# Shaping a nanobody against an archaeal DUF86 protein

The target is a DUF86 domain-containing protein from a Candidatus Bathyarchaeota archaeon, possibly one domain of it.

Target sequence: MSLIDAVHGGLRMTGEGRKRREERIDKVIINVAEEVMLNVFGRRGLESIIRVLRERYGLDLDEMPDKPHIFSEALHEIIGVSSVIIEDLIIENLYMRLGLELRWKRGYKFPDYVNEVKNYISLNLRKVSE

Starting nanobody, 122 residues: QVQLVESGGGVVQAGGSLRLSCAASGSLEGVSHYAWYRQAPGNVRRLVAAISVKRGEPNYEDSVRGRFTISRDNAENTVSLQMNSLKPEDTAIYYCNVVQLLSEGGRIVFSWGQGTQVTVSS

A model of the two together, with the target as the first chain:
């Protein structure tokens, strides 16, 4: 029995199974964001950004997959235009790790790409059943 | 393994110009971005200018827009930063950066040059 069959079948697609998958995607998103920021800013820079996010914007980095719009707005205020490149790198690495085709879409911002990634599992499961 | 060799830094008076150059060699598969960053003492490393391979358009830090120009030469695998109308605030170590997205293992790889000092005297 394939992993897809175990997850996609009606009785096999439980709320617990969906929650576990969502948590794995969230962990990948957080890890990619940390890795990109660590490489660009170094450890002290990353720690400073994380502190400002928490203290000034009320955002723990672990919450970013649920609040990508707050992260994006806050990052722009902290590091300016550098945020655009950081966000692009996060998105590009995230799509690549997940085997997804990234297409830059007019009007889409960082939160839209994060949300697109989080919803991919459902779309991929439907493609197999059709 | 990308090797980056920067050149062109130095001491210049305010209002002057410098051209930084960065030669990239080694395994250059999957390059997504070429960039220049700078770091002043006590500060985080900040983007100065970048070119995305897929998007093609340069991005500039607001304080350098209109004064600095990033350019790329695919044939020689070089990226350059022309810096005009230099100010004391531009004093920093400038780093060349190449970012690769490697499909094997889903890895992002950052390669950094050793840095070149730019000092702008008033």

The target site is mostly helical. It offers hydrophobic Val36, Val40, Ile85, Leu89 and Met96, acidic Asp88 and Glu92, and Trp104 on a loop. Numbering runs sequentially along each chain, without an antibody scheme. Mutated residues always belong to the binder, and their contact partners to the target. All structures and binding changes here are computed, and none is measured.

## Round 1

What happens with aspartate in place of His33, aspartate in place of Leu101 and phenylalanine in place of Ile108? All three original residues meet largely hydrophobic surface: His33 and Ile108 share the target's Leu89, while Leu101 lies against Glu92, Asn93 and Met96.

The combination is predicted to weaken binding sharply, and no reliable structure emerges. Two new negative charges may be unwelcome near the target's acids.

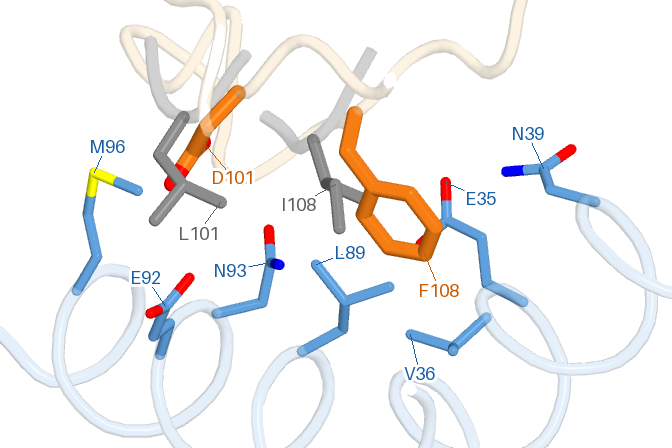
Positions 101 (aspartate) and 108 (phenylalanine) near target Leu89, Glu92 and Met96, with old side chains gray, new ones orange and target residues blue. In every panel, a dashed line is a polar contact in that particular model; the text counts only contacts that most of the models share.

## Round 2

How about lysine in place of Leu101 and asparagine in place of Phe110, whose ring rests on the target's Asn39, Val40 and Leu89?

Predicted binding hardly changes. Lys101 keeps Glu92 and Asn93, while Asn110 finds no lasting partner. Either the ring is dispensable here or the lysine compensates.

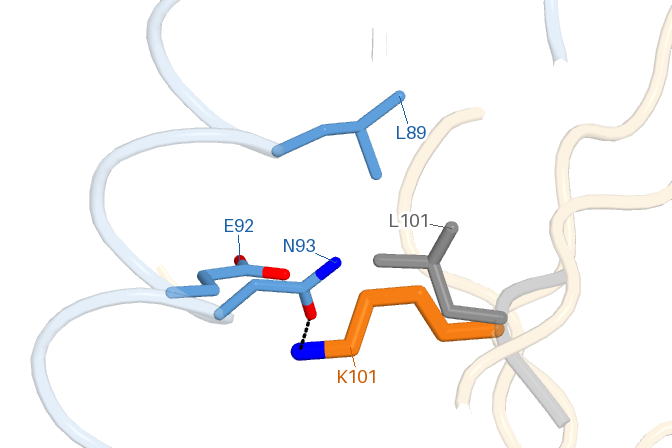
Lysine at 101 near target Glu92 and Asn93, with the old binder overlaid on the new pose.

## Round 3

Consider leucine in place of His33, which touches Ile85 and Leu89, and phenylalanine in place of Val99, which touches Leu89. How does the patch respond?

The pair is predicted to diminish binding. Both positions keep their partners, but binder Ile108 loses Leu89, perhaps crowded by the new ring.

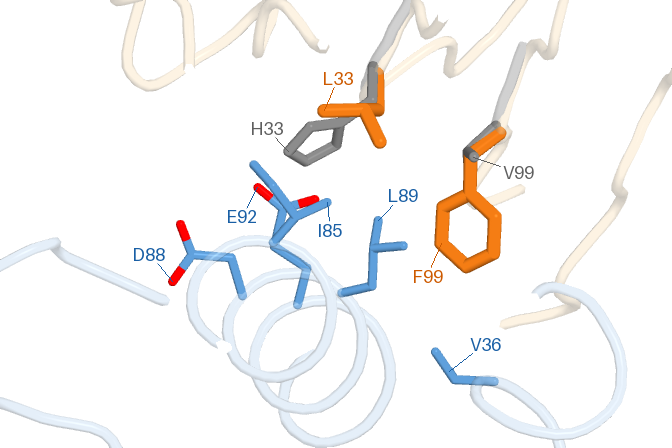
Leucine at 33 and phenylalanine at 99 beside target Ile85 and Leu89.

## Round 4

What follows from tyrosine in place of His33, glycine in place of Leu101 and valine in place of Ile108? All three currently border the target's Leu89 or Glu92.

Predicted binding holds level. Tyr33 hydrogen-bonds to Asp88, Val108 meets Val36, and binder Leu102 settles against Met96. These gains may offset the contact that glycine gives up.

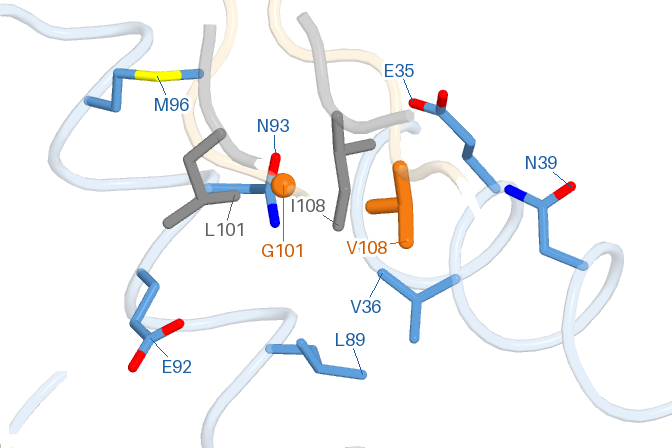
Glycine at 101 and valine at 108 near target Val36, Asn93 and Met96.

## Round 5

What about glycine in place of Leu101, asparagine in place of Gly106 and serine in place of Arg107? In this CDR3 loop, Gly106 makes a backbone hydrogen bond to the target's Arg97, and Arg107 grazes Asn93 and Met96.

The trio is predicted to strengthen binding and becomes the best design so far. All three new residues touch the target only lightly, so the contacts do not explain the gain.

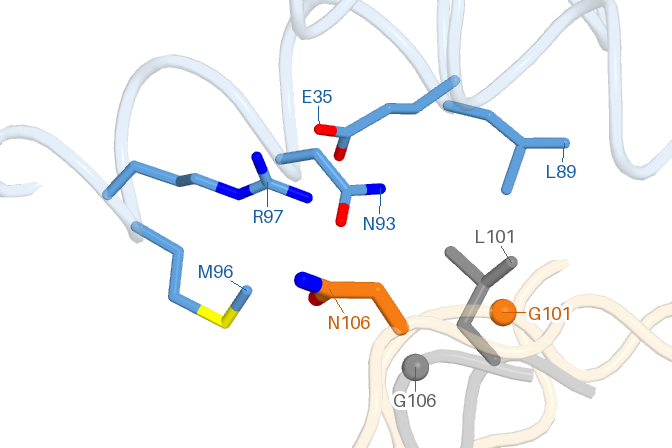
Glycine at 101 and asparagine at 106 near target Leu89, Met96 and Arg97, with the old binder overlaid on the new pose.

## Round 6

From this new base, what comes of glutamate in place of Ser52, tryptophan in place of Leu102 and alanine in place of Ser107? The originals only brush the target: Ser52 at Asp88, Leu102 at Asn93 and Met96, and Ser107 at Asn39.

They are predicted to diminish binding greatly, leaving no dependable pose. Repulsion between Glu52 and Asp88 is plausible, as is crowding by tryptophan.

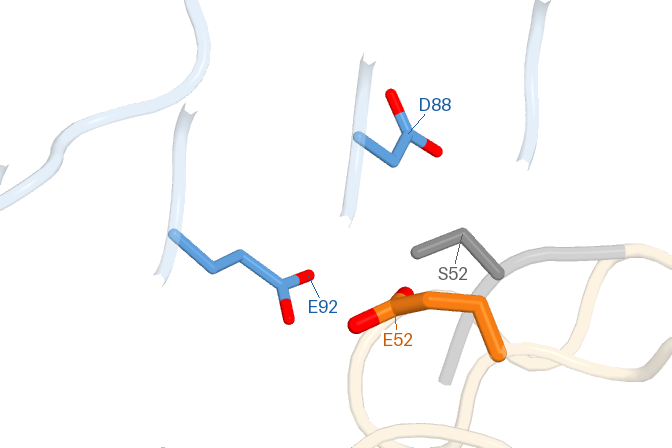
Glutamate at 52 near target Asp88 and Glu92.

## Round 7

Ser32 skims the target's Leu89 and Glu92, and Gly101 skims Leu89. What do isoleucine in place of Ser32 and leucine in place of Gly101 do?

They are predicted to boost binding, and this is now the best design so far. Ile32 rests against Glu92, and Leu101 recovers Glu92, Asn93 and Met96. Binder Lys54, itself unchanged, gains a salt bridge to Glu92 and contact with Trp104. Fuller packing around Glu92 may help seat that charge pair.

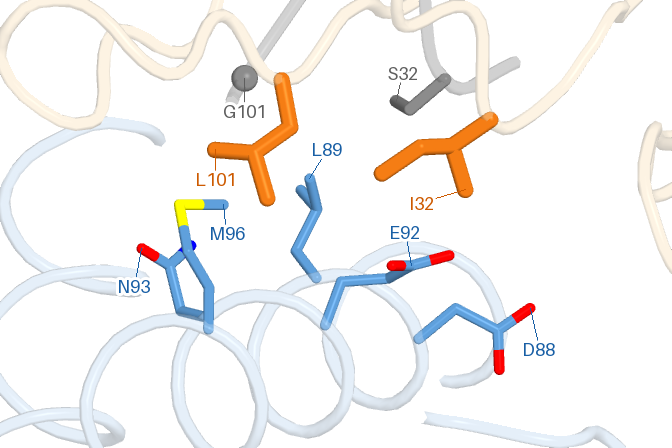
Isoleucine at 32 and leucine at 101 around target Glu92, Asn93 and Met96.

## Round 8

Next come lysine in place of Asn59, alanine in place of Val99 and alanine in place of Ile108. Asn59 touches Val84, Val99 touches Leu89, and Ile108 now spans Val36, Asn39, Val40 and Leu89. Which way does this go?

The set is predicted to weaken binding severely, with no trustworthy placement. Two alanines probably leave the hydrophobic patch underfilled.

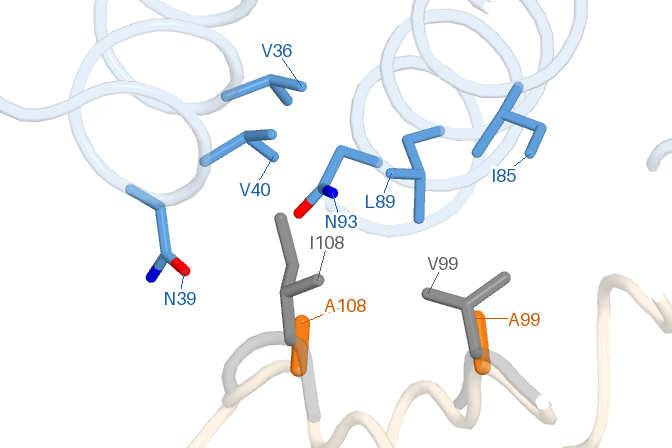
Alanines at 99 and 108 near target Val36, Val40 and Leu89, overlaid on the earlier pose.

## Round 9

How do isoleucine in place of Val99, isoleucine in place of Leu101 and asparagine in place of Ile108 fare along the same stretch, from the target's Val36 to Met96?

Predicted binding stays about the same. Ile99 moves to Ile85, Ile101 covers Leu89, Glu92 and Met96, and Asn108 touches Leu89 while hydrogen-bonding to Asn93. The new contacts seem to balance the old.

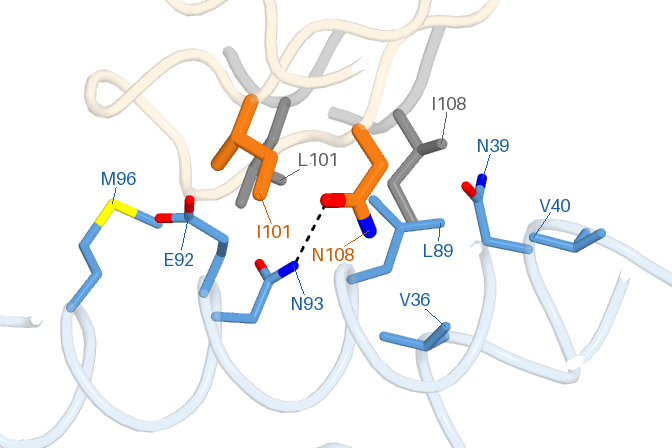
Isoleucine at 101 and asparagine at 108 near target Leu89, Asn93 and Met96.

## Round 10

Lys54 pairs with the target's Glu92 and leans on Trp104, while Phe110 now touches Val40. What of threonine in place of Lys54 and leucine in place of Phe110?

The pair is predicted to diminish binding substantially. Thr54 hydrogen-bonds to Glu92 and Trp104, and Leu110 touches Asn39 and Val40, but binder His33 loses a hydrogen bond to Asp88 and turns to Glu92. Neutral hydrogen bonds may be poor substitutes for the salt bridge.

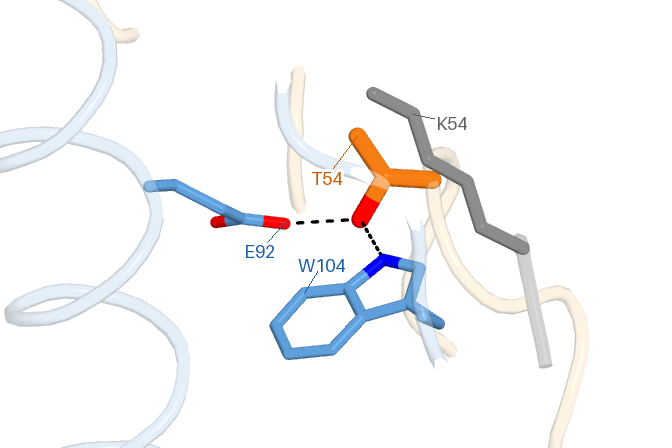
Threonine at 54 beside target Glu92 and Trp104.

## Round 11

What results from alanine in place of His33, glycine in place of Ser52 and tyrosine in place of Phe110? His33 touches Ile85 and bonds to Asp88, Ser52 grazes Asp88, and Phe110 meets Val40.

This is predicted to weaken binding heavily, and the model finds no convincing arrangement. Stripping away two neighbors of Asp88 may contribute.

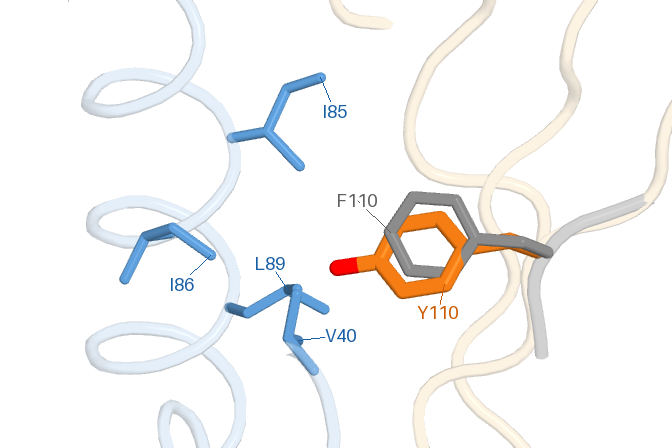
Tyrosine at 110 near target Val40, Ile85 and Leu89, overlaid on the earlier pose.

## Round 12

Suppose glycine in place of Ser52, beside Asp88, comes with leucine in place of Lys54, the partner of Glu92. What then?

Together they are predicted to diminish binding steeply. The binder shifts, Gly52 makes no stable contact, and Leu54 only skims Glu92 and Trp104. Binder His33 again trades Asp88 for Glu92. The missing positive charge is a likely factor.

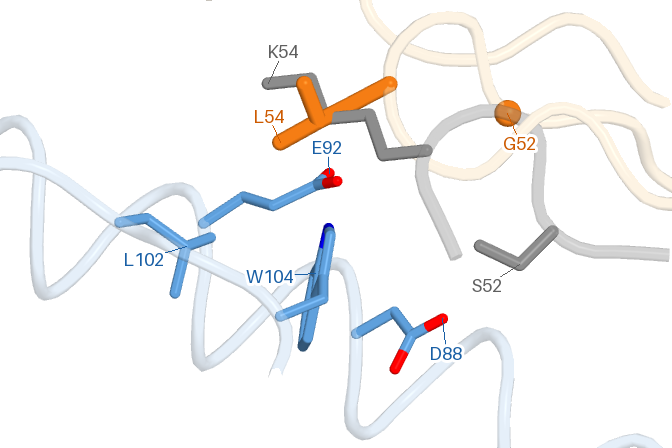
Glycine at 52 and leucine at 54 near target Asp88, Glu92 and Trp104.

## Round 13

And arginine in place of His33, with asparagine in place of Lys54? The originals bond to the target's Asp88 and Glu92, respectively.

Predicted binding is essentially unchanged. In a shifted pose, Asn54 merely brushes Trp104, but Arg33 forms salt bridges to both acids. Binder Arg45 also hydrogen-bonds to the backbone of Asn39 and Val40. This suggests that Glu92 can take its positive partner from another position.

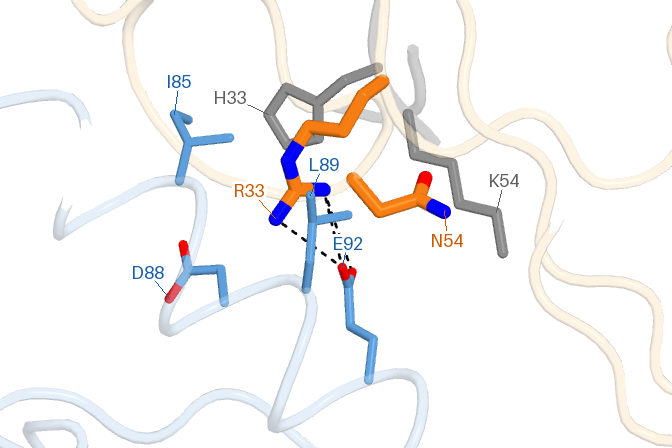
Arginine at 33 and asparagine at 54 near target Asp88 and Glu92, with the old binder overlaid on the new pose.

## Round 14

What is the effect of leucine in place of Ile32, aspartate in place of Lys54 and glycine in place of Arg55? Ile32 and Lys54 engage Glu92, while Arg55 forms a salt bridge to Asp88 and lies against Trp104.

The mutations are predicted to weaken binding drastically, with no credible pose. Both salt-bridging side chains are gone, and the added acid probably repels Glu92.

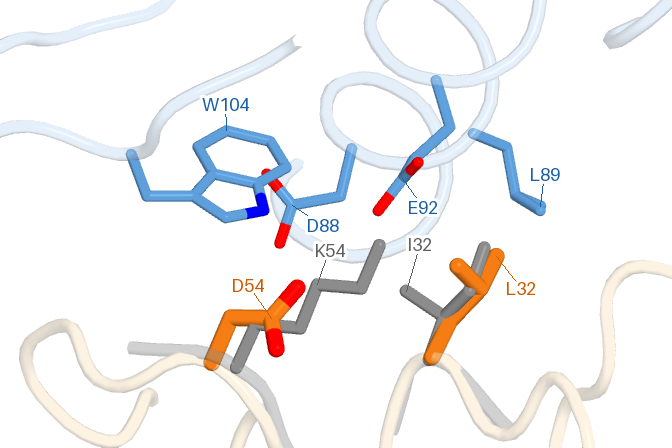
Leucine at 32 and aspartate at 54 near target Glu92 and Trp104, overlaid on the earlier pose.

## Round 15

Take tyrosine in place of Arg55, valine in place of Leu101 and glutamine in place of Ser103. Arg55 holds Asp88, Leu101 covers Glu92, Asn93 and Met96, and Ser103 grazes Met96. Where does that lead?

The trio is predicted to diminish binding greatly, and the binder's placement becomes uncertain. Tyrosine could suit Trp104, but it cannot balance the charge of Asp88.

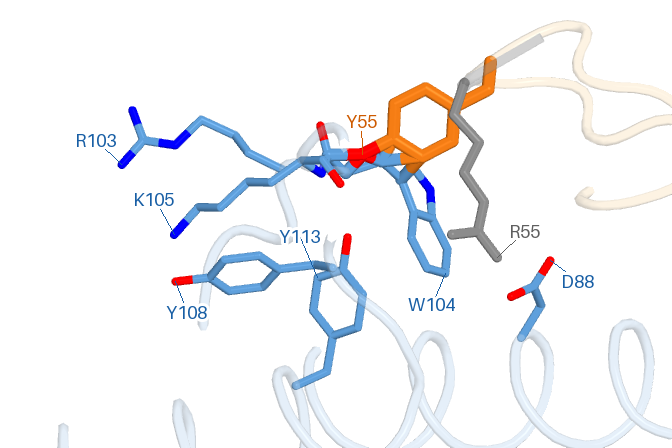
Tyrosine at 55 near target Asp88, Trp104 and Tyr108.

## Round 16

What do phenylalanine in place of Arg55, at Asp88 and Trp104, and tryptophan in place of Val99, at Leu89, bring?

These rings are predicted to weaken binding sharply, and no reliable complex results. A lost salt bridge and crowding at 99 could each be responsible.

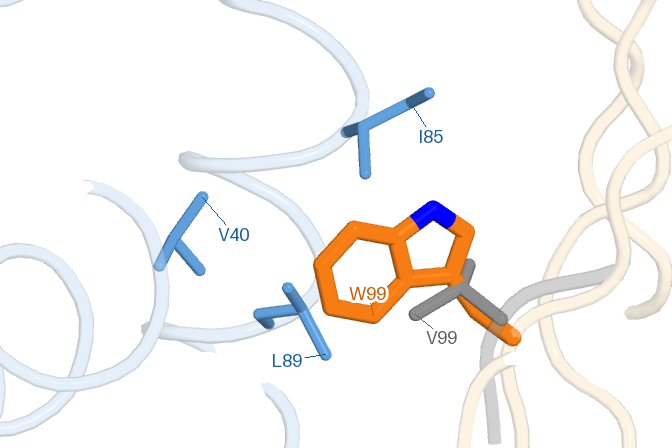
Tryptophan at 99 near target Val40, Ile85 and Leu89, overlaid on the earlier pose.

## Round 17

How about lysine in place of Arg55, aspartate in place of Asn59 and tyrosine in place of Phe110? Their current partners include Asp88, Val84 and Val40, respectively.

The combination is predicted to diminish binding. The pose shifts and Tyr110 meets Asn39. Lys55 preserves the salt bridge, but Asp59 sits close to Asp88, and binder His33 loses its bond there. Like-charge repulsion is a reasonable suspect.

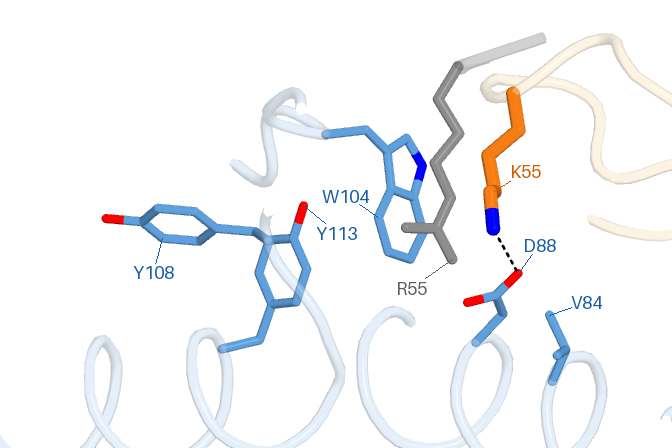
Lysine at 55 beside target Asp88 and Trp104.

## Round 18

What happens with isoleucine in place of Leu101, leucine in place of Asn106 and leucine in place of Phe110? Leu101 covers Glu92, Asn93 and Met96, Asn106 brushes Asn93, Met96 and Arg97, and Phe110 touches Val40.

The set is predicted to weaken binding by a wide margin. Ile101 keeps those partners and adds Leu89, Leu106 rests on Arg97, and Leu110 loses steady contact. That hardly explains so large a drop, since asparagine at 110 also lost contact in round 2.

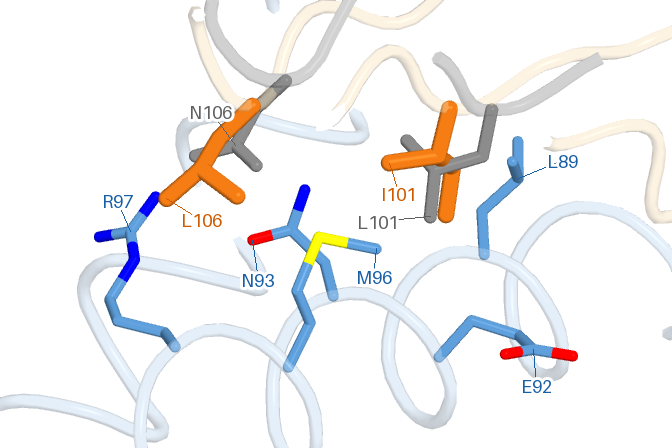
Isoleucine at 101 and leucine at 106 near target Leu89, Met96 and Arg97.

## What this target wants

The best design overall comes from round 7: QVQLVESGGGVVQAGGSLRLSCAASGSLEGVIHYAWYRQAPGNVRRLVAAISVKRGEPNYEDSVRGRFTISRDNAENTVSLQMNSLKPEDTAIYYCNVVQLLSEGNSIVFSWGQGTQVTVSS

It carries isoleucine in place of Ser32, asparagine in place of Gly106 and serine in place of Arg107, with Leu101 restored. It is predicted to bind far more strongly than the start, with moderate confidence in the interface.

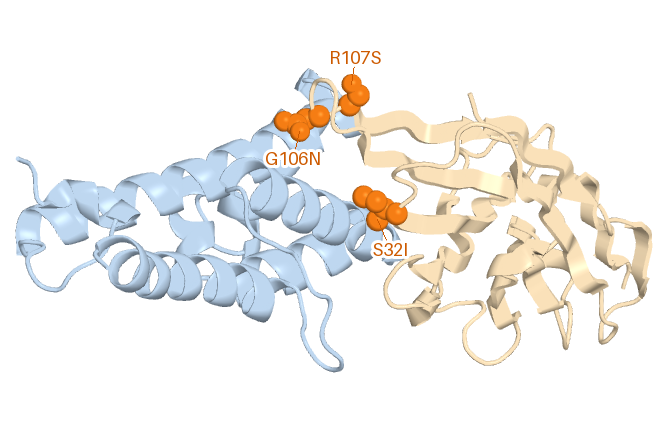
The final complex, with the target pale blue, the binder pale orange and side chains that differ from the start as orange spheres.

Every round combines mutations, so single-position preferences remain inferences. The predictions favor positive partners for both target acids: binder Arg55 for Asp88 and Lys54 for Glu92, each also lying against Trp104. Arginine at 33 may stand in for Lys54. Otherwise, His33 supplies a hydrogen bond to Asp88.

Around these charges, they favor medium-sized hydrophobic side chains on the binder: Ile32 and Leu101 by Glu92, Val99 on Leu89, and Ile108 across Val36, Val40 and Leu89. Leu47 and Ala50 cover the target's Ile85, and Phe110 meets Val40. Positions 101 and 108 allow some variety.

The predictions disfavor new acids near Asp88 and Glu92, removing either salt bridge without a replacement, and either alanine or a bulky ring at 99.